# Side-chain changes in a minibinder against 2-amino-4-hydroxy-6-hydroxymethyldihydropteridine diphosphokinase

The binder covered a patch of the target where a loop bearing proline, leucine and methionine lay beside helices with acidic side chains and strands of mixed charge. The target was the folate-pathway enzyme 2-amino-4-hydroxy-6-hydroxymethyldihydropteridine diphosphokinase, from the Terrabacteria group, and the binder was an 89-residue helical minibinder.

Target sequence: MTETIEAYLSLGSNLGDRRRNLKEALRMIGETDCVSVEKISPLYETGAVGGVEQGDFYNVVARIETSLSPRELLHLAHRVEKRLDRVHGERWGPRTIDVDILLYGEASIDEKDLVVPHPEMENRAFVLAPLGDIAPLLMLPSGRTVSERLAGIEGQTVKIIGSLD

Starting binder sequence: MTLAEQLREPVKSVREVKEILREANRTLERDFDSWLEIGEALVERARALRAAGADPRAVEKIRRRAIGVGAYVARKTGREEYLNLFRDR

Folding the sequences together gives this model.
């Protein structure tokens, strides 16, 4: 029996039909061999982060079970991002979907293009809020749970706007 | 047997406690009464482990999870009295 690992992905979309983009991304992930989407968080609407002028993001977090390696999971994330760019049909402009690896079991990975736990997740309400809905007691690298850390975040607005179901 | 009752059982390894809490994360959702029972059980467990001379880092992880229960329930209910319910216990 192949051993599986519990992992968490953050998905965000700020272009086009954002809800549909997230649903399609999760469908592609779940149809991949060696990956099972176990739980999808409520859907959040959030403001842009990092000073790029864009429309509001829609965000979810997904818990998956996978036998893919961290590198293989990263490649899957990139394939989903690229495929949705092609379906959208835009050659230039903001990416249709962002798929980030937050956590991969209890692994600590620090490679040039793959850092797990995700280095910014503890500072982002748009990650912590949906993650806290599906894993409120998950321990973060800081030694705080997701729920305690989220309670300490200031100046970031997030709003539940429903679910993808 | 409830997950809180399982946490109160005296002979549990670190791995067994983590599996109980993982199951809580997966199944309880908005069952706040059960979450609050887990918070109380975690406080009790941290106290028992400290009294028994357990590794302080292990005790602290359990204590932080109890604090996390309070933060979670406060956020989901909008009732700020839960935010610090388990913090100084």
């Amino acid at each position: 029996m192949t051993e599986t690992i519990e992992a968490y992905l953050s998905l965000g979309s700020n272009l086009g039909d954002r809800r549909r983009n997230l649903k399609e991304a999760l469908r592609m992930i779940g149809e991949t061999d060696c990956v099972s989407v176990e739980k999808i968080s409520p859907l959040y609407e959030t403001g842009a982060v990092g000073g790029v002028e864009q429309g509001d993001f829609y965000n979810v977090v997904a818990r998956i079970e996978t036998s893919l390696s961290p590198r293989e999971l990263l490649h899957l994330a990139h394939r989903v991002e690229k495929r949705l760019d092609r379906v959208h049909g835009e050659r230039w402009g903001p990416r249709t979907i962002d798929v980030d690896i937050l956590l991969y079991g209890e692994a600590s990975i620090d490679e040039k293009d793959l850092v797990v736990p995700h280095p910014e997740m503890e500072n982002r309400a748009f990650v912590l809020a949906p993650l806290g809905d599906i894993a409120p007691l998950l321990m973060l690298p800081s030694g705080r749970t997701v729920s305690e850390r989220l309670a300490g975040i200031e100046g970031q607005t997030v709003k539940i706007i429903g679910s993808l179901d | 047997m409830t997950l809180a009752e399982q946490l109160r059982e005296p002979v549990k390894s670190v791995r067994e406690v983590k599996e109980i809490l993982r199951e809580a994360n997966r199944t309880l959702e908005r069952d706040f009464d059960s979450w609050l029972e887990i918070g109380e059980a975690l406080v009790e467990r941290a106290r028992a482990l400290r009294a028994a001379g357990a590794d302080p880092r292990a005790v602290e992880k359990i204590r932080r999870r109890a604090i996390g229960v309070g933060a979670y329930v406060a956020r989901k209910t909008g009732r700020e009295e839960y935010l610090n319910l388990f913090r100084d216990r």

All structures and binding outcomes here were computed, and none was measured. Each design was made from the parent, the best binder up to that point, and compared with it. Changes always refer to binder residues.

## Design 1: A71G

A71G was predicted to be strongly deleterious. In binder helix 4, A71 had rested against target S147, which glycine hardly reached. New contacts elsewhere, including binder L21 with target L137, did not compensate. Losing the methyl group probably cost both close packing and helix stability.

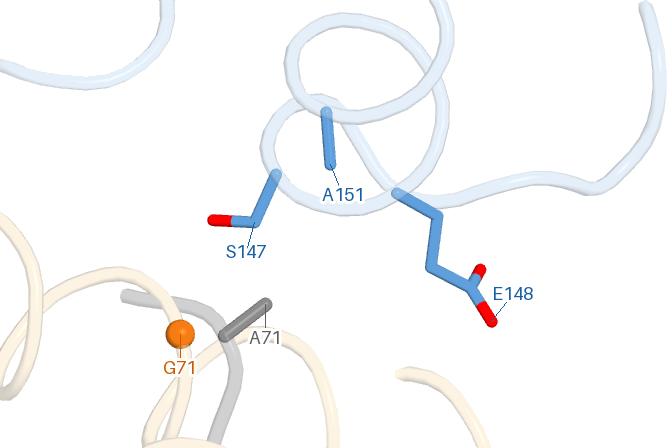
A71G beside target S147, E148 and A151, with the old side chain in gray, the new in orange and target residues in blue. The close-ups each come from a single predicted structure, whose polar contacts are dashed; the description keeps to bonds found in a majority of the models.

## Design 2: N25D+E29L

N25D+E29L scored about level with the parent and was not kept. In helix 2, D25 retained asparagine's contacts with target A135 and L137, including the hydrogen bond to the L137 backbone, and added target P136. In the following loop, L29 gave up a salt bridge to target K39. Either that bridge mattered little or the effects offset each other.

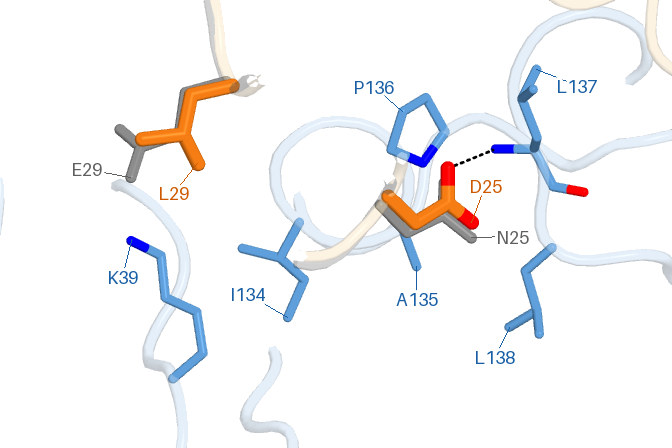
N25D+E29L with target K39 and the stretch from I134 to L138.

## Design 3: W35Y

Predicted affinity was lower with W35Y. Both rings at this helix 3 position lay against target P136 and L137, so the contacts did not explain the loss. The larger indole may have covered these nonpolar residues more fully.

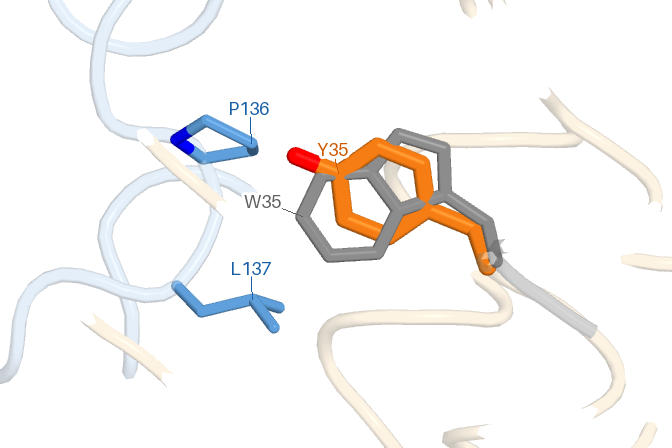
W35Y next to target P136 and L137.

## Design 4: K61Q

K61Q was predicted to be neutral and was set aside. K61, in helix 4, had no stable partner on the target. Glutamine reached target M139, and binder R65 gained a hydrogen bond to the target L137 backbone, but these additions brought no evident advantage.

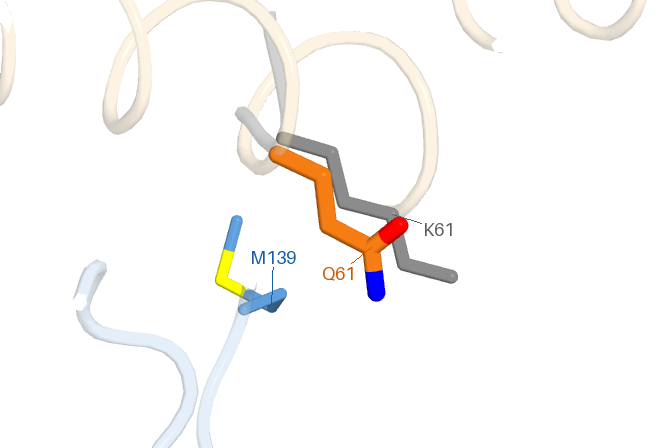
K61Q near target M139.

## Design 5: R22N+G68M

R22N+G68M scored far below the parent, and the binder could not be reliably placed on the target. R22, in helix 2, had formed salt bridges with target E6 and E65, while G68, in helix 4, had grazed target L137, T145, S147 and E148. Lost charge pairing, a methionine crowding a tight space, or both could have been responsible.

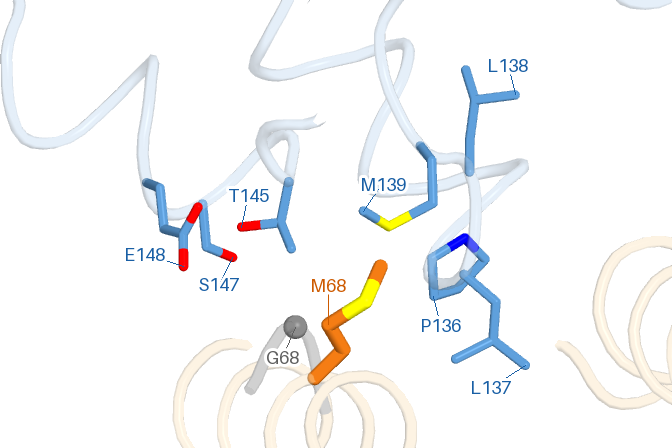
G68M among target L137, M139, T145, S147 and E148.

## Design 6: R64Q+I67M

R64Q+I67M left predicted affinity essentially unchanged, and the parent stayed. In helix 4, Q64 leaned on target R144, losing arginine's salt bridge to target E148 but also its like-charge proximity to R144. M67 made less contact with target E148 than isoleucine had. Relief from repulsion may have balanced the losses.

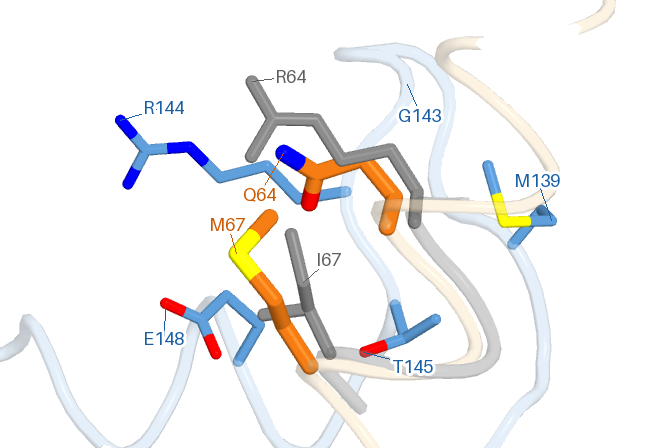
R64Q+I67M facing target R144, T145 and E148.

## Design 7: R87K

R87K was predicted to be neutral and was not adopted. R87, in a loop near the binder's C terminus, had paired with target E148, whereas lysine found no lasting contact. This salt bridge appeared dispensable, perhaps because binder R64 also engaged that glutamate.

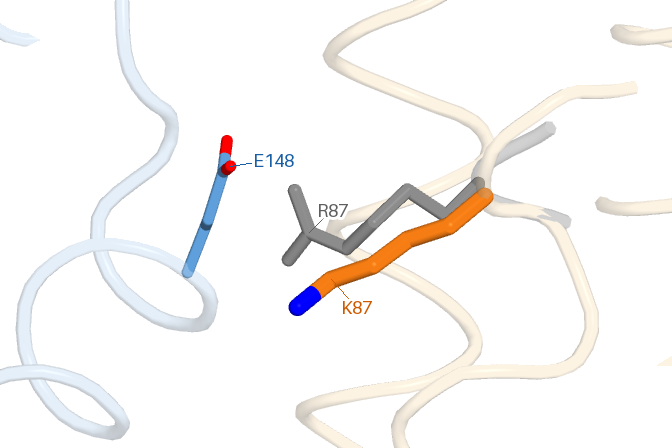
R87K near target E148.

## Design 8: R75K

Predicted affinity was much lower with R75K. Lysine kept this helix 4 position's salt bridge to target D133 and hydrogen bond to target Y44, and added one to the target A129 backbone. However, it no longer lay against target L150, and binder V69 and R87 lost their contacts. Positive charge alone seemed insufficient without arginine's reach and flat guanidinium group.

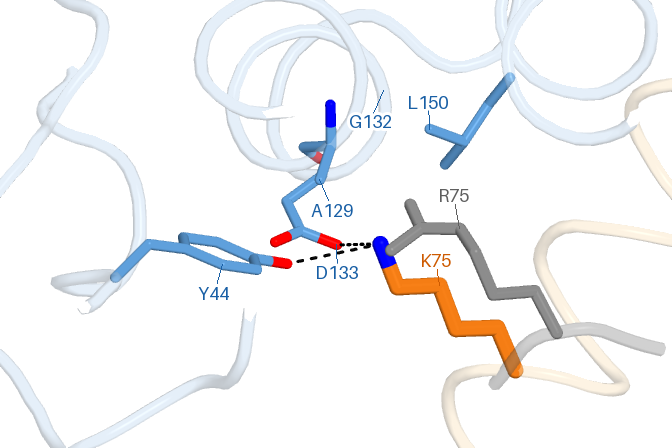
R75K with target Y44, A129, D133 and L150.

## Design 9: K61Q+R64H

K61Q+R64H scored above the parent and replaced it. In helix 4, Q61 only brushed target M139. H64 stayed against target E148, exchanging the salt bridge for a hydrogen bond, and a mostly uncharged histidine plausibly eased repulsion from target R144. K61Q alone had been neutral, which pointed to R64H or the combination, but R64H was not tried on the starting binder by itself.

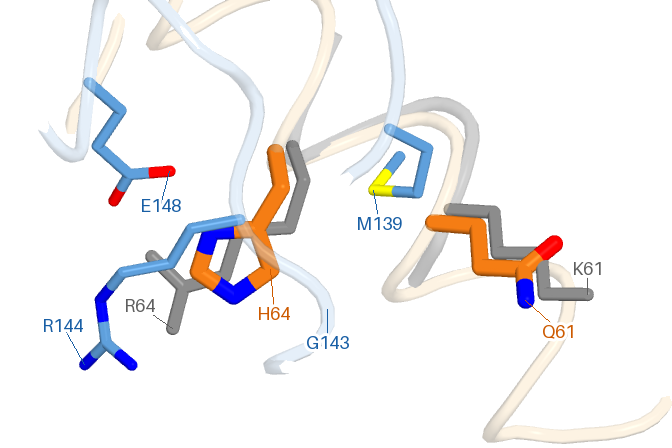
K61Q+R64H beside target M139, G143, R144 and E148.

## Design 10: R65Y

R65Y was predicted to be beneficial, and Y65 joined Q61 and H64 in the parent. Arginine at this helix 4 position had contacted target M139 and T145. Tyrosine kept both and added target L137, which binder L21 now also met, although H64 no longer packed against target E148. An aromatic ring probably suited this largely nonpolar patch better than a charged group.

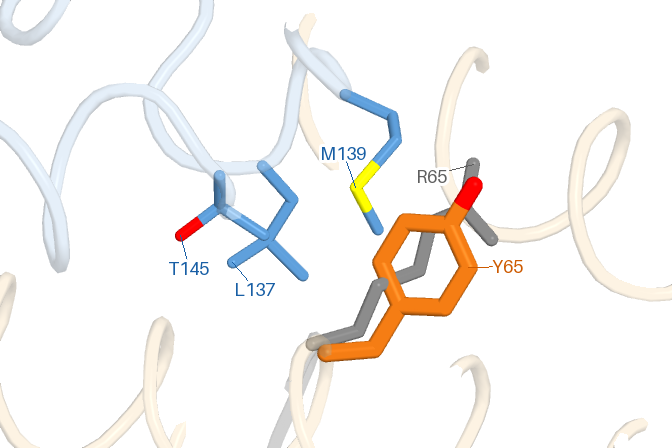
R65Y with target L137, M139 and T145.

## Design 11: R26A+R75F

With R26A+R75F, predicted affinity was far lower. A26, in helix 2, lost the salt bridges to target E6 and E65, along with an unfavorable approach to target R63. F75 still touched target L150 but could not pair with target D133, and binder W35 lost contact with target P136. The earlier sensitivity of position 75 made R75F a likely contributor, though the two changes were not separated.

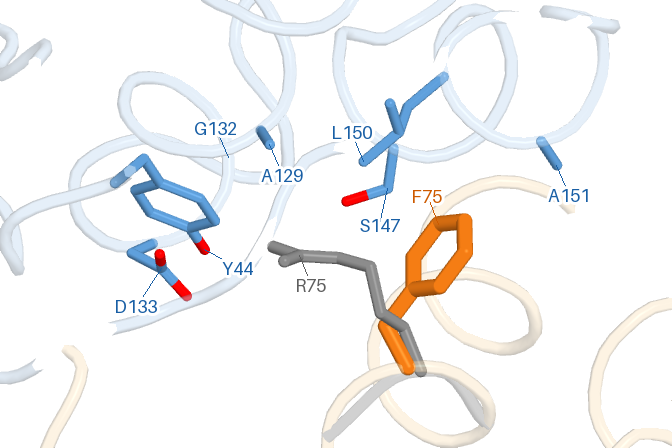
R75F among target Y44, D133, S147 and L150.

## Design 12: Y72F

Y72F scored on a par with the parent and was not retained. Either ring at this helix 4 position sat against target P136, suggesting that the hydroxyl contributed little. Binder R26 lost its salt bridge to target E65 at no apparent cost.

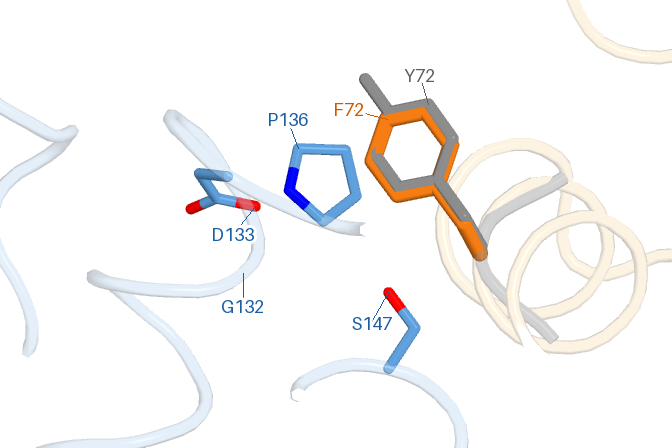
Y72F beside target G132, D133, P136 and S147.

## Design 13: N25T+H64R

N25T+H64R was predicted to be neutral, so the parent stood. T25 traded contacts with target A135 and L137 for target P136, and neighboring binder R26 lost its salt bridges. R64 again paired with target E148 while lying close to target R144. Unless T25 compensated, histidine held little advantage over arginine in this parent.

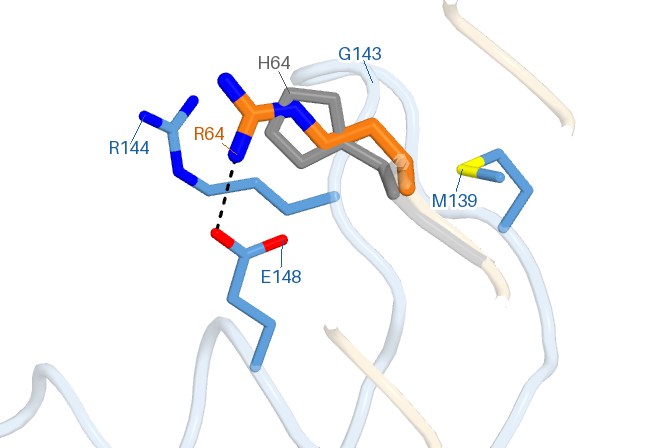
H64R near target M139, G143, R144 and E148.

## Design 14: N25D

N25D alone made no appreciable difference to predicted affinity and was dropped. Aspartate preserved the packing against target A135 and L137 and the backbone hydrogen bond, while also touching target P136. Its similarity in shape to asparagine probably allowed this, and the added charge was tolerated.

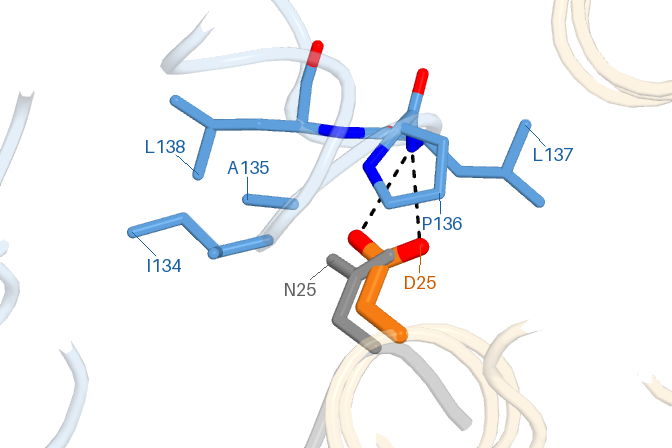
N25D along target residues I134 to L138.

## Design 15: Y72R

Y72R scored far below the parent. Arginine still reached target P136, but binder R75 lost its salt bridge to target D133. Another positive charge one helical turn away may have displaced R75, and a flexible chain probably covered the proline less well than either aromatic ring.

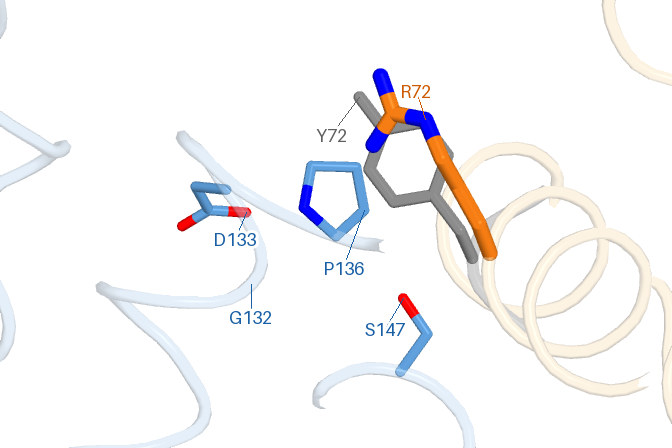
Y72R beside target G132, D133, P136 and S147.

## Design 16: G68I

G68I was predicted to be strongly deleterious, and no dependable bound arrangement emerged. Glycine had let helix 4 skim target L137, T145, S147 and E148, apparently leaving no room for a branched side chain. Similar crowding could account for the earlier design containing G68M.

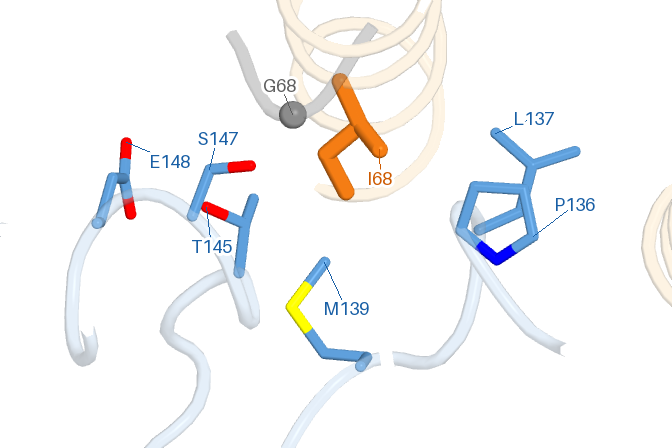
G68I among target L137, M139, T145, S147 and E148.

## Design 17: L83F

Predicted affinity held steady with L83F, which was not carried forward. In helix 5, phenylalanine settled against target A151, which leucine had only grazed, and binder H64 gained packing and a hydrogen bond with target R144. Extra contact at this edge of the interface seemed to offer little.

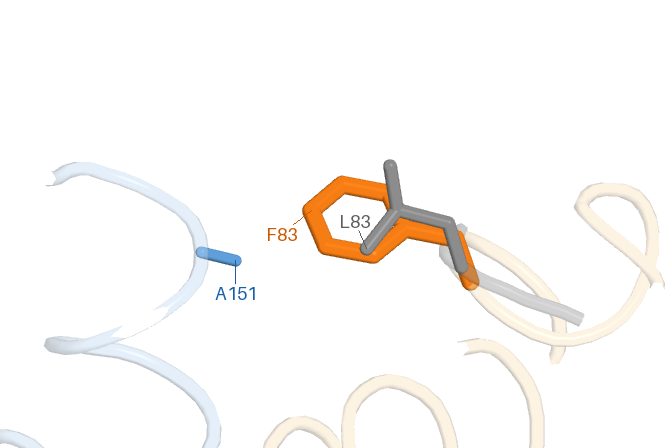
L83F next to target A151.

## Design 18: N25A

N25A scored about the same as the parent and was not kept. Alanine touched target P136 instead of A135 and L137 and lost the backbone hydrogen bond. The salt bridges from binder R26 to target E65 and binder E29 to target K39 also disappeared, suggesting that none of these polar contacts was essential.

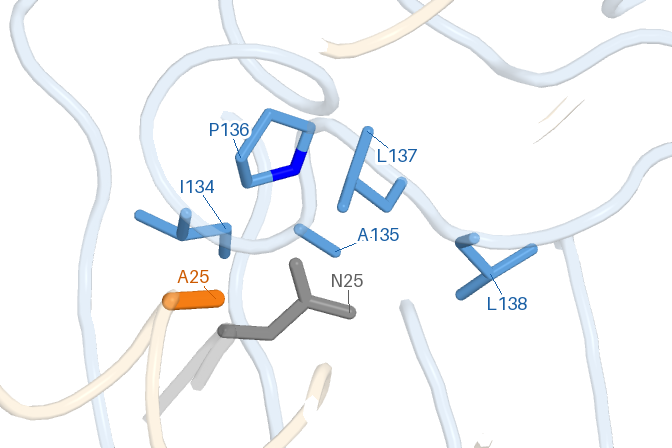
N25A along target residues I134 to L138.

## The resulting binder: K61Q+R64H+R65Y

The best binder was design 10, carrying K61Q+R64H+R65Y, all in helix 4. Its predicted affinity was much higher than that of the starting binder, and its interface was modelled with confidence.

Final binder sequence: MTLAEQLREPVKSVREVKEILREANRTLERDFDSWLEIGEALVERARALRAAGADPRAVEQIRHYAIGVGAYVARKTGREEYLNLFRDR

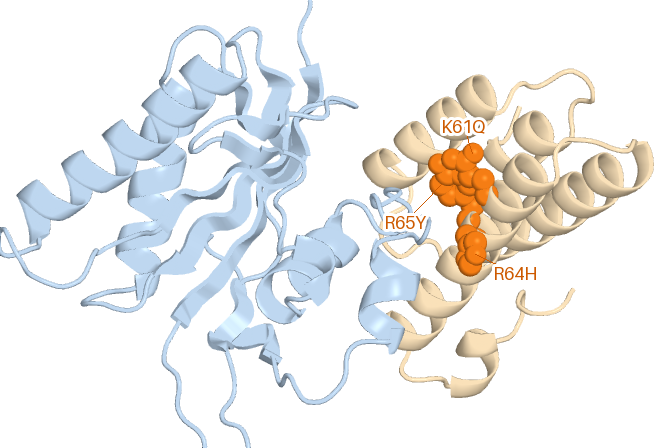
The whole final complex, with the target in pale blue, the binder in pale orange and the side chains of K61Q+R64H+R65Y as orange spheres.

## What this target wants from a binder

The predictions favored a binder whose helix 4 lay close to the target, with glycine at position 68, alanine at 71 against target S147, and arginine at 75 spanning target D133 and L150. They also favored aromatic cover for the target's P136, L137 and M139 loop: tryptophan at binder position 35, tyrosine at 65, and tyrosine or phenylalanine at 72. Histidine at 64, between target R144 and E148, was favored together with glutamine at 61, though its own contribution remained uncertain.

Binder positions 25, 29, 67, 83 and 87 tolerated the substitutions tried, and additional contacts did not reliably raise predicted affinity. The predictions argued against bulk at 68, glycine at 71, arginine at 72, tyrosine at 35, and replacing R75, even with lysine.